# Antibody Fv substitutions at the interface with RNA polymerase subunit Rpo5

The target was DNA-directed RNA polymerase subunit Rpo5 from the DPANN group.

Target sequence: MEVLIKLLEHDLIPKHEILTPEGAEAVLKKYGVTRELMPQIKEKDPAIEEMKAKPGDIIKITRNNPVTGKSYYYRVVIEG

Starting Fv, numbered sequentially along each chain: VH: QITLKESGPTLVKPTQTLTLTCTVSGFSLTKNLVHWIRQPPGKALEWLGVIYDSGATEYNAAFMSRLTITKDNSKNQVVLTMNNMDPVDTATYYCARGVNKHRIFDYWGQGTLVTVSS VL: DIQMTQSPSSLSASVGDRVTITCKASQDIRNPLAWYQQKPGKAPKLLIYDASTRFTGVPDRFSGSGYGTDFTFTISSLQPEDIATYFCQQGYDLPLTFGQGTKLEIK

Folding the sequences together gives this model.
Amino acid sequence: MEVLIKLLEHDLIPKHEILTPEGAEAVLKKYGVTRELMPQIKEKDPAIEEMKAKPGDIIKITRNNPVTGKSYYYRVVIEG
Amino acid sequence: QITLKESGPTLVKPTQTLTLTCTVSGFSLTKNLVHWIRQPPGKALEWLGVIYDSGATEYNAAFMSRLTITKDNSKNQVVLTMNNMDPVDTATYYCARGVNKHRIFDYWGQGTLVTVSS
Amino acid sequence: DIQMTQSPSSLSASVGDRVTITCKASQDIRNPLAWYQQKPGKAPKLLIYDASTRFTGVPDRFSGSGYGTDFTFTISSLQPEDIATYFCQQGYDLPLTFGQGTKLEIK
């Protein structure tokens, strides 16, 4: 039972999407942070590489947890 | 000099609400994040939640139904409220400044032990 | 949630020894991994972040490495003042999670 519960707690591969400029500004305002203070993701990261994201883009990451529901978090694209 | 200090009751009865205040100095709450973390005796640290510059919050899902973090920027205070305390919530409670870019805790308060018992 | 598993859970070493502690993440976290030192009755102190970057004022005998799921923390020459419990912490995703700790003792 504990092993199955721990497996159910593992996150599925979350969805990544590039925010519009307007969506990006809303996120920065909501959290009161600049792009420089955001957690980062490299533009060649396997999770986003095929999306052709550019440095400065903000990625919205959606996780579906079967217990807690959807959660969202954000990363700024950097070179590399 | 950056400091954080936790204050509040050290003994709470089961079902009561815990309120802890983190008083900060040497940095502004309008430009910095503060986290709450706890450590049950002899166990690993548990992240509880964070309050951002803007006042937005994120909570650990395991606690979010009974956890509230608020702040008063002008008083340099961040307040943790945790409802329906249980003996398993006995822990040392820390506030810490976060560095959001790296999601780390660069400065910690000394912590306050909260005991939950009848 | 991302689980962080440390090994060993405790270890004993002599002054001057090279000490290695490992931390394994339950999924790929790239590199936002931190190491903390915690002495009894005290708050943790940040030593290493982003897997390998030393925090300000941390002696260079402390180092870290790793990427993805497997991370290593090393003390190159153990000193008497290094008696503590050492924790890893992932900064990749919320909730932020910690390893169980490794208690380090001097023989």
């Amino acid at each position: 039972m504990e092993v199955l519960i721990k497996l159910l707690e593992h996150d599925l591969i979350p969805k990544h999407e590039i925010l519009t400029p307007e969506g990006a500004e809303a996120v920065l305002k909501k959290y009161g942070v600049t792009r420089e203070l955001m957690p980062q993701i490299k533009e060649k990261d396997p999770a986003i590489e095929e999306m052709k994201a550019k440095p400065g883009d903000i990625i919205k990451i959606t996780r579906n947890n079967p217990v807690t529901g959807k959660s969202y978090y954000y990363r700024v694209v950097i070179e590399g | 000099q950056i400091t954080l200090k936790e204050s509040g009751p050290t003994l709470v009865k089961p079902t009561q609400t815990l309120t802890l205040t983190c008083t900060v100095s040497g940095f502004s709450l309008t430009k910095n994040l503060v986290h709450w973390i706890r450590q049950p005796p002899g166990k690993a640290l548990e992240w509880l939640g964070v309050i951002y510059d803007s006042g937005a919050t994120e909570y650990n899902a395991a606690f979010m139904s009974r956890l509230t973090i608020t702040k008063d920027n002008s008083k340099n205070q961040v307040v943790l409220t945790m409802n329906n305390m249980d003996p398993v919530d006995t822990a040392t409670y820390y506030c810490a400044r976060g560095v959001n870019k790296h999601r780390i805790f660069d400065y910690w308060g000394q912590g306050t032990l909260v005991t939950v018992s009848s | 949630d991302i689980q962080m598993t440390q090994s060993p859970s405790s270890l004993s070493a002599s002054v001057g020894d090279r000490v290695t502690i490992t931390c394994k993440a339950s999924q790929d976290i790239r590199n936002p991994l931190a190491w903390y030192q915690q002495k009894p009755g005290k708050a943790p102190k940040l030593l290493i972040y982003d897997a390998s970057t030393r925090f300000t004022g941390v002696p260079d005998r402390f180092s870290g490495s790793g990427y993805g799921t497997d991370f290593t923390f090393t003390i190159s020459s153990l000193q008497p003042e290094d008696i503590a419990t050492y924790f890893c912490q992932q900064g990749y995703d919320l909730p932020l999670t910690f390893g169980q700790g490794t208690k380090l003792e001097i023989k």

All structures and outcomes described here came from computational prediction, not from measurement.

## Heavy-chain CDR-H2 and CDR-H3

The first mutant combined heavy-chain Y52→M and N100→S and was predicted to be deleterious. In the starting design, heavy-chain Y52 lay against target Y31, and heavy-chain N100 hydrogen-bonded to the backbone of target L37. The mutant could not be placed reliably on the target, so its contacts were unknown, and neither substitution could be blamed alone. The starting design remained the current lead.

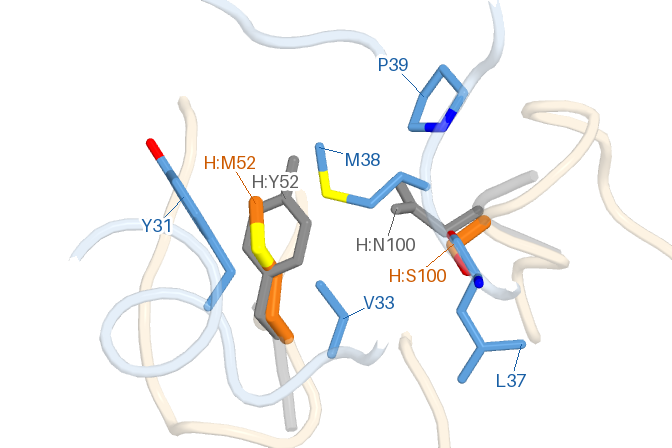
Heavy-chain Y52→M and N100→S overlaid on the earlier pose, with old side chains in gray, new ones in orange and target Y31, V33, L37, M38 and P39 in blue. The close-ups each come from a single predicted structure, whose polar contacts are dashed; the text counts only contacts that most of the models share.

Heavy-chain N100→F, made alone, was expected to enhance affinity. The hydrogen bond to target L37 gave way to packing against target Y31, V33, M38 and P39. These side chains form a largely nonpolar patch, and covering it with an aromatic ring probably outweighed the lost polar contact. This mutant became the current lead.

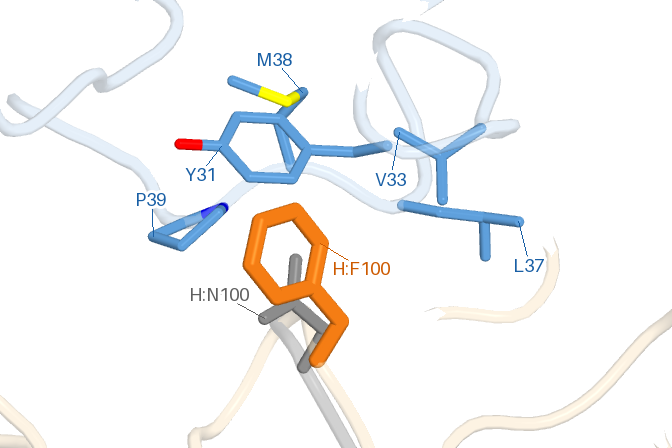
Heavy-chain N100→F beside target Y31, V33, L37, M38 and P39.

Adding heavy-chain D53→P and light-chain P32→D gave a mutant that came out ahead in the prediction. Heavy-chain D53 had rested on target G32, whereas the proline also reached target V33. Neighboring heavy-chain S54 gained hydrogen bonds to the backbone of target Y31, perhaps because proline constrained the loop favorably. Light-chain D32 formed a salt bridge with target R75, where P32 had made no stable contact. Some contacts were lost, including the hydrogen bond from heavy-chain E58 to target Y31. This comparison did not separate the two substitutions, and both were carried forward.

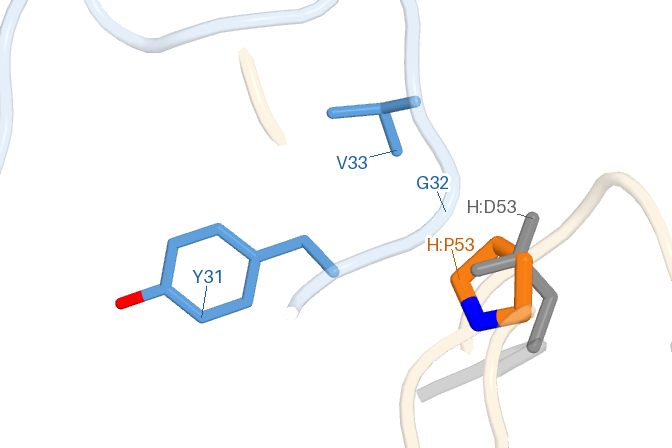
Heavy-chain D53→P beside target Y31, G32 and V33.

Heavy-chain P53→A with R103→K was predicted to destabilize the complex. The alanine only grazed target Y31 and G32, and heavy-chain S54 lost its hydrogen bonds to the target Y31 backbone. The lysine kept little of the arginine's contact with target P39. Looser packing in either loop could have been responsible, and neither substitution was kept.

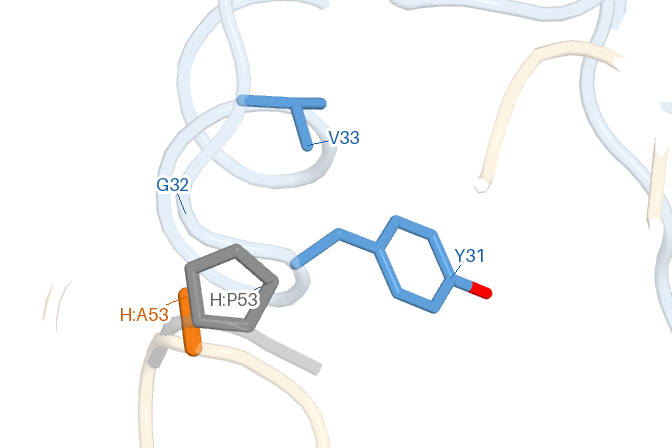
Heavy-chain P53→A beside target Y31, G32 and V33.

The mutant carrying heavy-chain S54→A and E58→D was expected to be a stronger binder. Alanine gave up the serine hydroxyl's hydrogen bonds to the backbone of target K30 and Y31, but kept the main-chain hydrogen bond and packing with Y31. Heavy-chain A56 also gained contact with target K30, while heavy-chain position 58 was marginal to the interface before and after. A methyl group may have been cheaper to bury than a hydroxyl, although the contacts did not clearly explain the gain. Both substitutions entered the current lead.

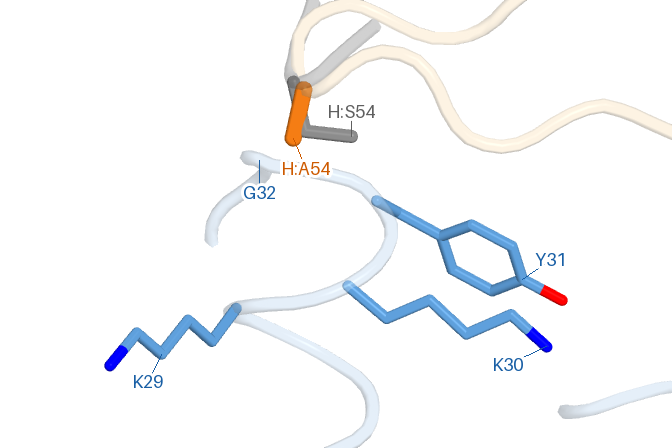
Heavy-chain S54→A beside target K29, K30, Y31 and G32.

## Light-chain CDR-L1 and accompanying sites

Heavy-chain A54→G together with light-chain R30→D was expected to reduce affinity sharply. Glycine preserved the main-chain hydrogen bond with target Y31 but had no side chain to pack against it. On the light chain, the salt bridge from R30 to target D45 was replaced by two neighboring negative charges. Repulsion was a plausible cause, possibly compounded by the lost packing, and the current lead was unchanged.

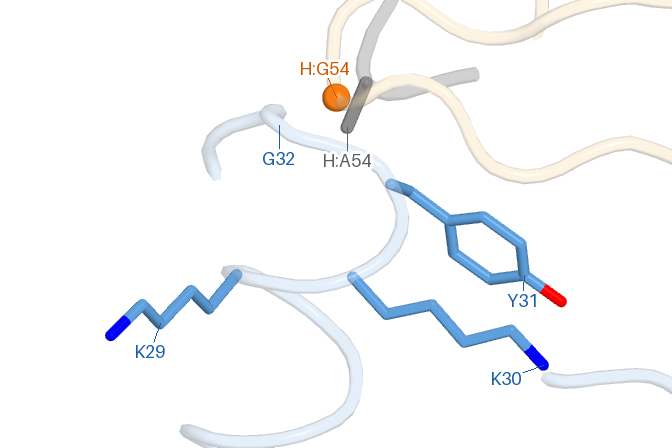
Heavy-chain A54→G beside target K29, K30, Y31 and G32.

Light-chain R30→H with L94→M came out behind in the prediction. Histidine, which is mostly uncharged at neutral pH, offered target D45 a hydrogen bond in place of the salt bridge. Light-chain L94 had both packed against target Y73 and hydrogen-bonded to it through the backbone, whereas methionine made only glancing contact. Either loss could have contributed, and the pair was dropped.

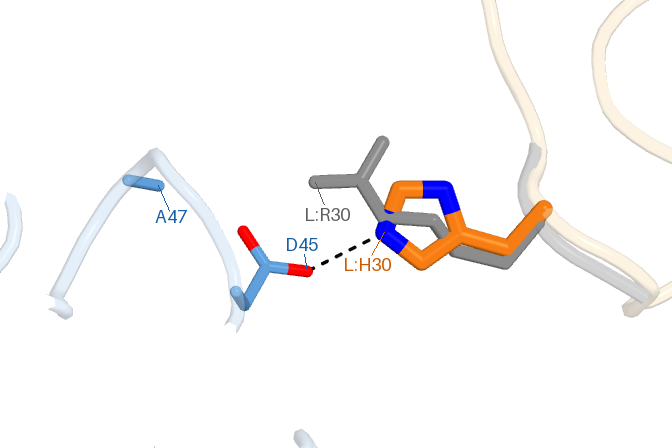
Light-chain R30→H beside target D45 and A47.

Pairing heavy-chain F100→K with light-chain R30→D was predicted to be strongly deleterious. No dependable binding geometry emerged, so any explanation rested on the former contacts. The mutant put a charge in place of the ring that had covered target Y31, V33, M38 and P39, and it reversed the charge facing target D45. It was not carried forward.

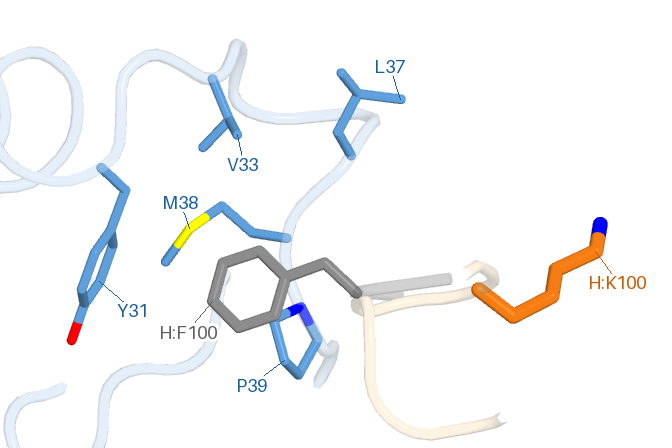
Heavy-chain F100→K overlaid on the earlier pose, beside target Y31, V33, L37, M38 and P39.

## Light-chain contacts around target R63 and R75

With heavy-chain D58→Y and light-chain Y92→W, the Fv was expected to be a weaker binder. Heavy-chain position 58 stayed peripheral, brushing target S71 and Y72 instead of Y31. The tryptophan retained the packing and backbone hydrogen bond that light-chain Y92 had made with target R75, and it also reached target I41. The contacts did not account for the decline, and neither substitution was retained.

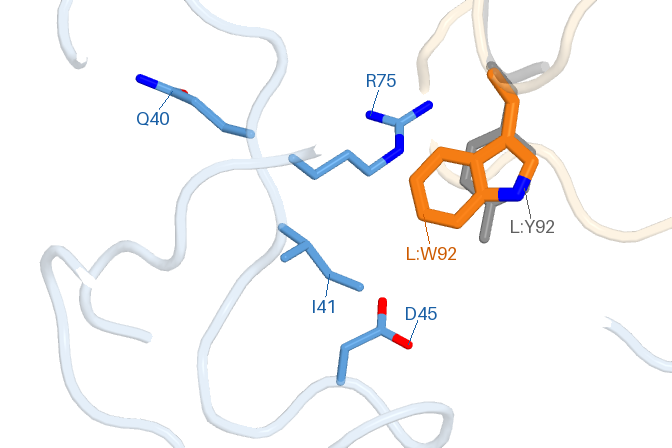
Light-chain Y92→W beside target Q40, I41, D45 and R75.

Light-chain Y92→H and D93→G were together predicted to destabilize the complex. Histidine kept the backbone hydrogen bond to target R75 and added hydrogen bonds to target R63 and R75, but lacked the tyrosine's packing. Glycine removed the salt bridge with target R63 and the packing against target Y73. The new hydrogen bonds, including one from light-chain Q27 to target R63, apparently did not compensate, and the current lead stood.

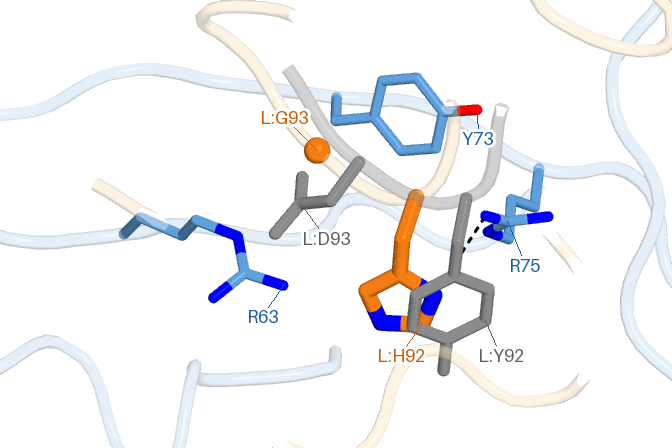
Light-chain Y92→H and D93→G beside target R63, Y73 and R75.

Heavy-chain A56→L with light-chain D32→G was predicted to be neutral. Leucine lay against target K30 and Y31 as alanine had, while glycine abolished the salt bridge with target R75. Heavy-chain A61 also lost contact with target T68. Either these interactions mattered little or the larger leucine offset their loss. The mutant was not adopted.

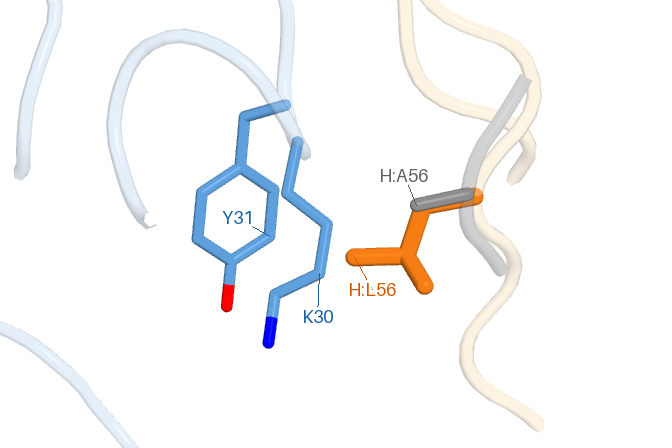
Heavy-chain A56→L beside target K30 and Y31.

On its own, light-chain D32→H was expected to leave affinity essentially unchanged. Histidine only skimmed target Q40 and R75, so the aspartate's salt bridge appeared dispensable, perhaps because the cost of desolvating the charges cancelled their attraction. This indirectly suggested that heavy-chain P53 had supplied more of the gain when it arrived with light-chain D32. The current lead kept the aspartate.

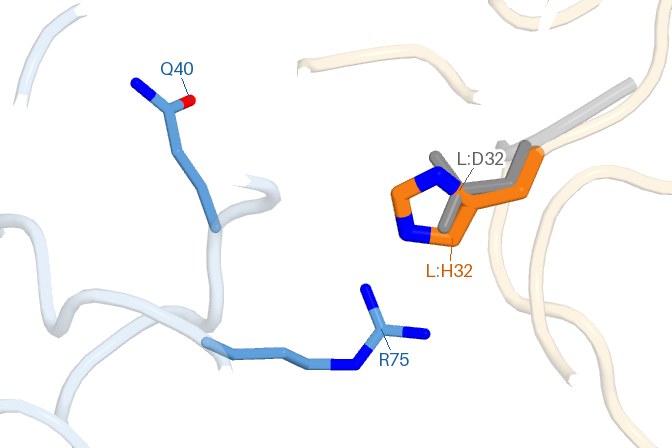
Light-chain D32→H beside target Q40 and R75.

## Contacts along target Y31–Q40 and at Y73

The mutant with heavy-chain F100→I and K101→Y came out far behind in the prediction. In the current lead, heavy-chain F100 covered the nonpolar patch, while heavy-chain K101 made a main-chain hydrogen bond with target L37 and lay along target M38 and Q40. The mutant's position on the target was too uncertain to assign contacts. A β-branched residue followed by a bulky ring may have fitted this stretch poorly, and both were discarded.

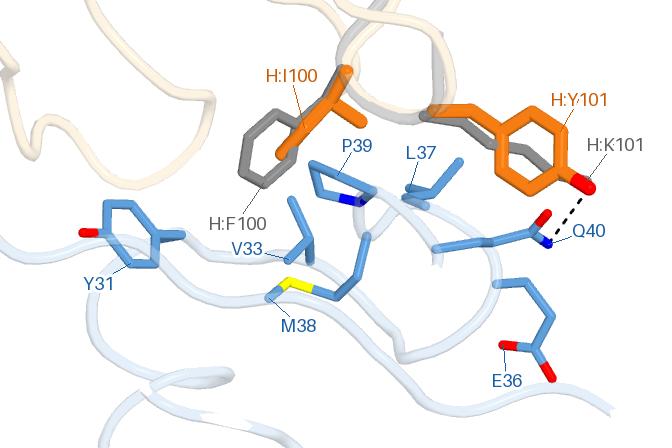
Heavy-chain F100→I and K101→Y beside target Y31, V33 and E36 through Q40.

Heavy-chain P53→T with light-chain L94→V was expected to reduce affinity substantially. Threonine exchanged the proline's packing on target G32 and V33 for hydrogen bonds to the backbone of target Y31 and G32. At the same time, heavy-chain A54 lost both its hydrogen bond and its packing with target Y31. The shorter valine made no persistent contact where light-chain L94 had engaged target Y73. Disruption on both chains probably explained the size of the effect, and the current lead was retained.

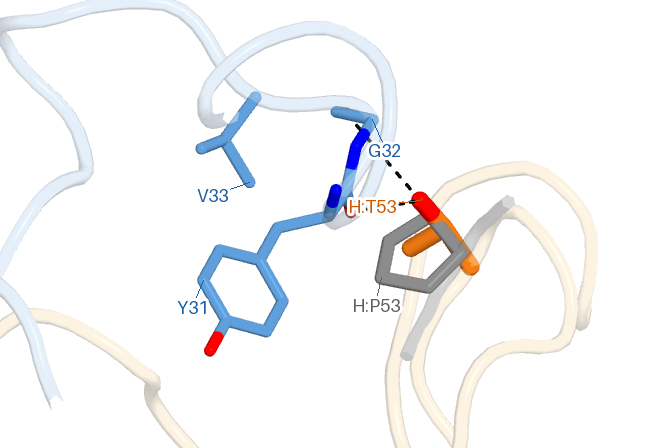
Heavy-chain P53→T beside target Y31, G32 and V33.

Light-chain D32→W with L94→I came out about level with the current lead in the prediction. Tryptophan replaced the salt bridge with packing against target P39 and R75, whereas isoleucine lost the leucine's contacts with target Y73 and scarcely reached target Y72. The added packing may have balanced that loss, or both changes may have been minor. Neither was carried forward.

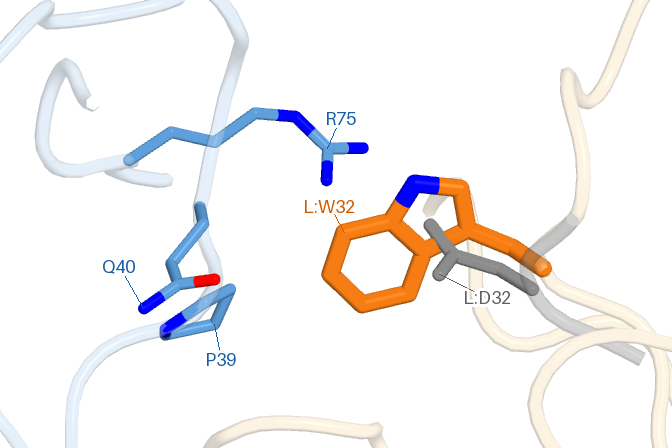
Light-chain D32→W beside target P39, Q40 and R75.

Heavy-chain F100→M and K101→P were predicted to destabilize the complex severely. Methionine contacted target L37, M38 and P39 but no longer reached target Y31 or V33. Proline, which has no amide hydrogen and restricts the backbone, lost the main-chain hydrogen bond with target L37 and touched only target Q40. Both changes plausibly loosened CDR-H3 on the target, and the mutant was set aside.

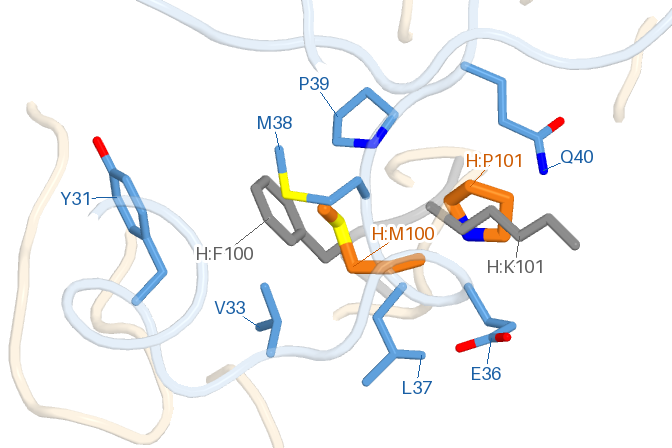
Heavy-chain F100→M and K101→P beside target Y31, V33 and E36 through Q40.

The single substitution heavy-chain F100→W was predicted to be neutral. Tryptophan covered target Y31, V33, M38 and P39 just as phenylalanine had, which suggested that the patch accepted a larger ring without rewarding it. Phenylalanine stayed in the current lead.

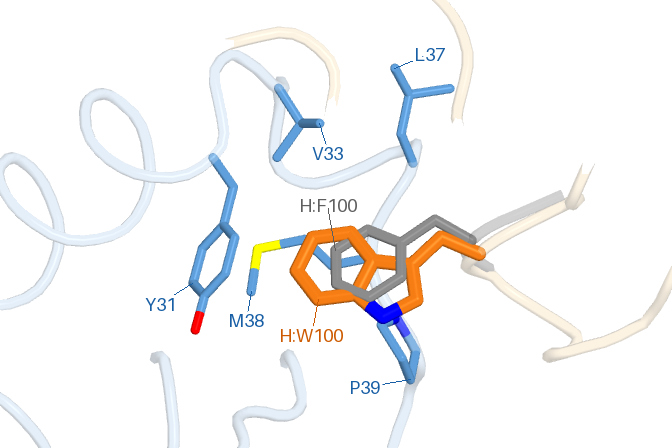
Heavy-chain F100→W beside target Y31, V33, L37, M38 and P39.

## The interface as a whole

The best design carried heavy-chain D53→P, S54→A, E58→D and N100→F, together with light-chain P32→D. It came out far ahead of the starting Fv in the prediction, and its interface was modelled with confidence.

Final sequence: VH: QITLKESGPTLVKPTQTLTLTCTVSGFSLTKNLVHWIRQPPGKALEWLGVIYPAGATDYNAAFMSRLTITKDNSKNQVVLTMNNMDPVDTATYYCARGVFKHRIFDYWGQGTLVTVSS VL: DIQMTQSPSSLSASVGDRVTITCKASQDIRNDLAWYQQKPGKAPKLLIYDASTRFTGVPDRFSGSGYGTDFTFTISSLQPEDIATYFCQQGYDLPLTFGQGTKLEIK

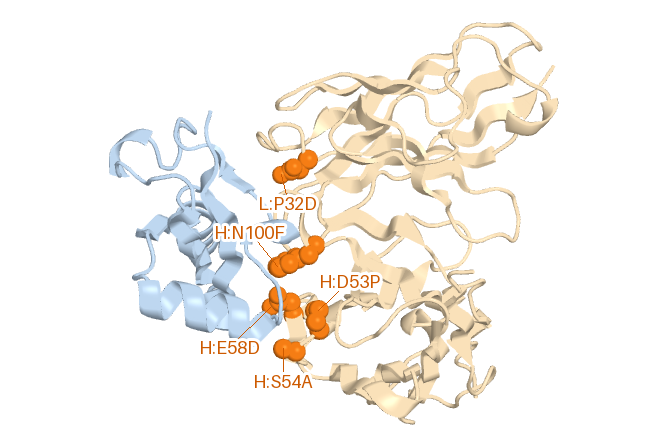
The whole final complex, with the target in pale blue, the Fv in pale orange and side chains that differ from the start as orange spheres.

In CDR-H3, the predictions favored an aromatic residue, F or W, at heavy-chain position 100 to cover target Y31, V33, M38 and P39. This was the only site where a gain was traced to a single substitution. Beside it, they favored keeping heavy-chain K101 and its main-chain hydrogen bond with target L37. In CDR-H2, they favored proline at heavy-chain position 53 and a small alanine at 54, an arrangement that held the loop against target Y31, G32 and V33.

On the light chain, the predictions favored a positive R30 opposite target D45, a negative D93 opposite target R63, Y92 against target R75 and L94 against target Y73, although the evidence for each came from paired substitutions. Light-chain position 32 was permissive despite its modelled salt bridge.

The changes to avoid, according to these predictions, were nonaromatic residues at heavy-chain position 100, a negative charge facing target D45, and substitutions that broke the main-chain hydrogen bonds with target Y31 or L37. Mutants that gained hydrogen bonds while giving up close packing also fell behind.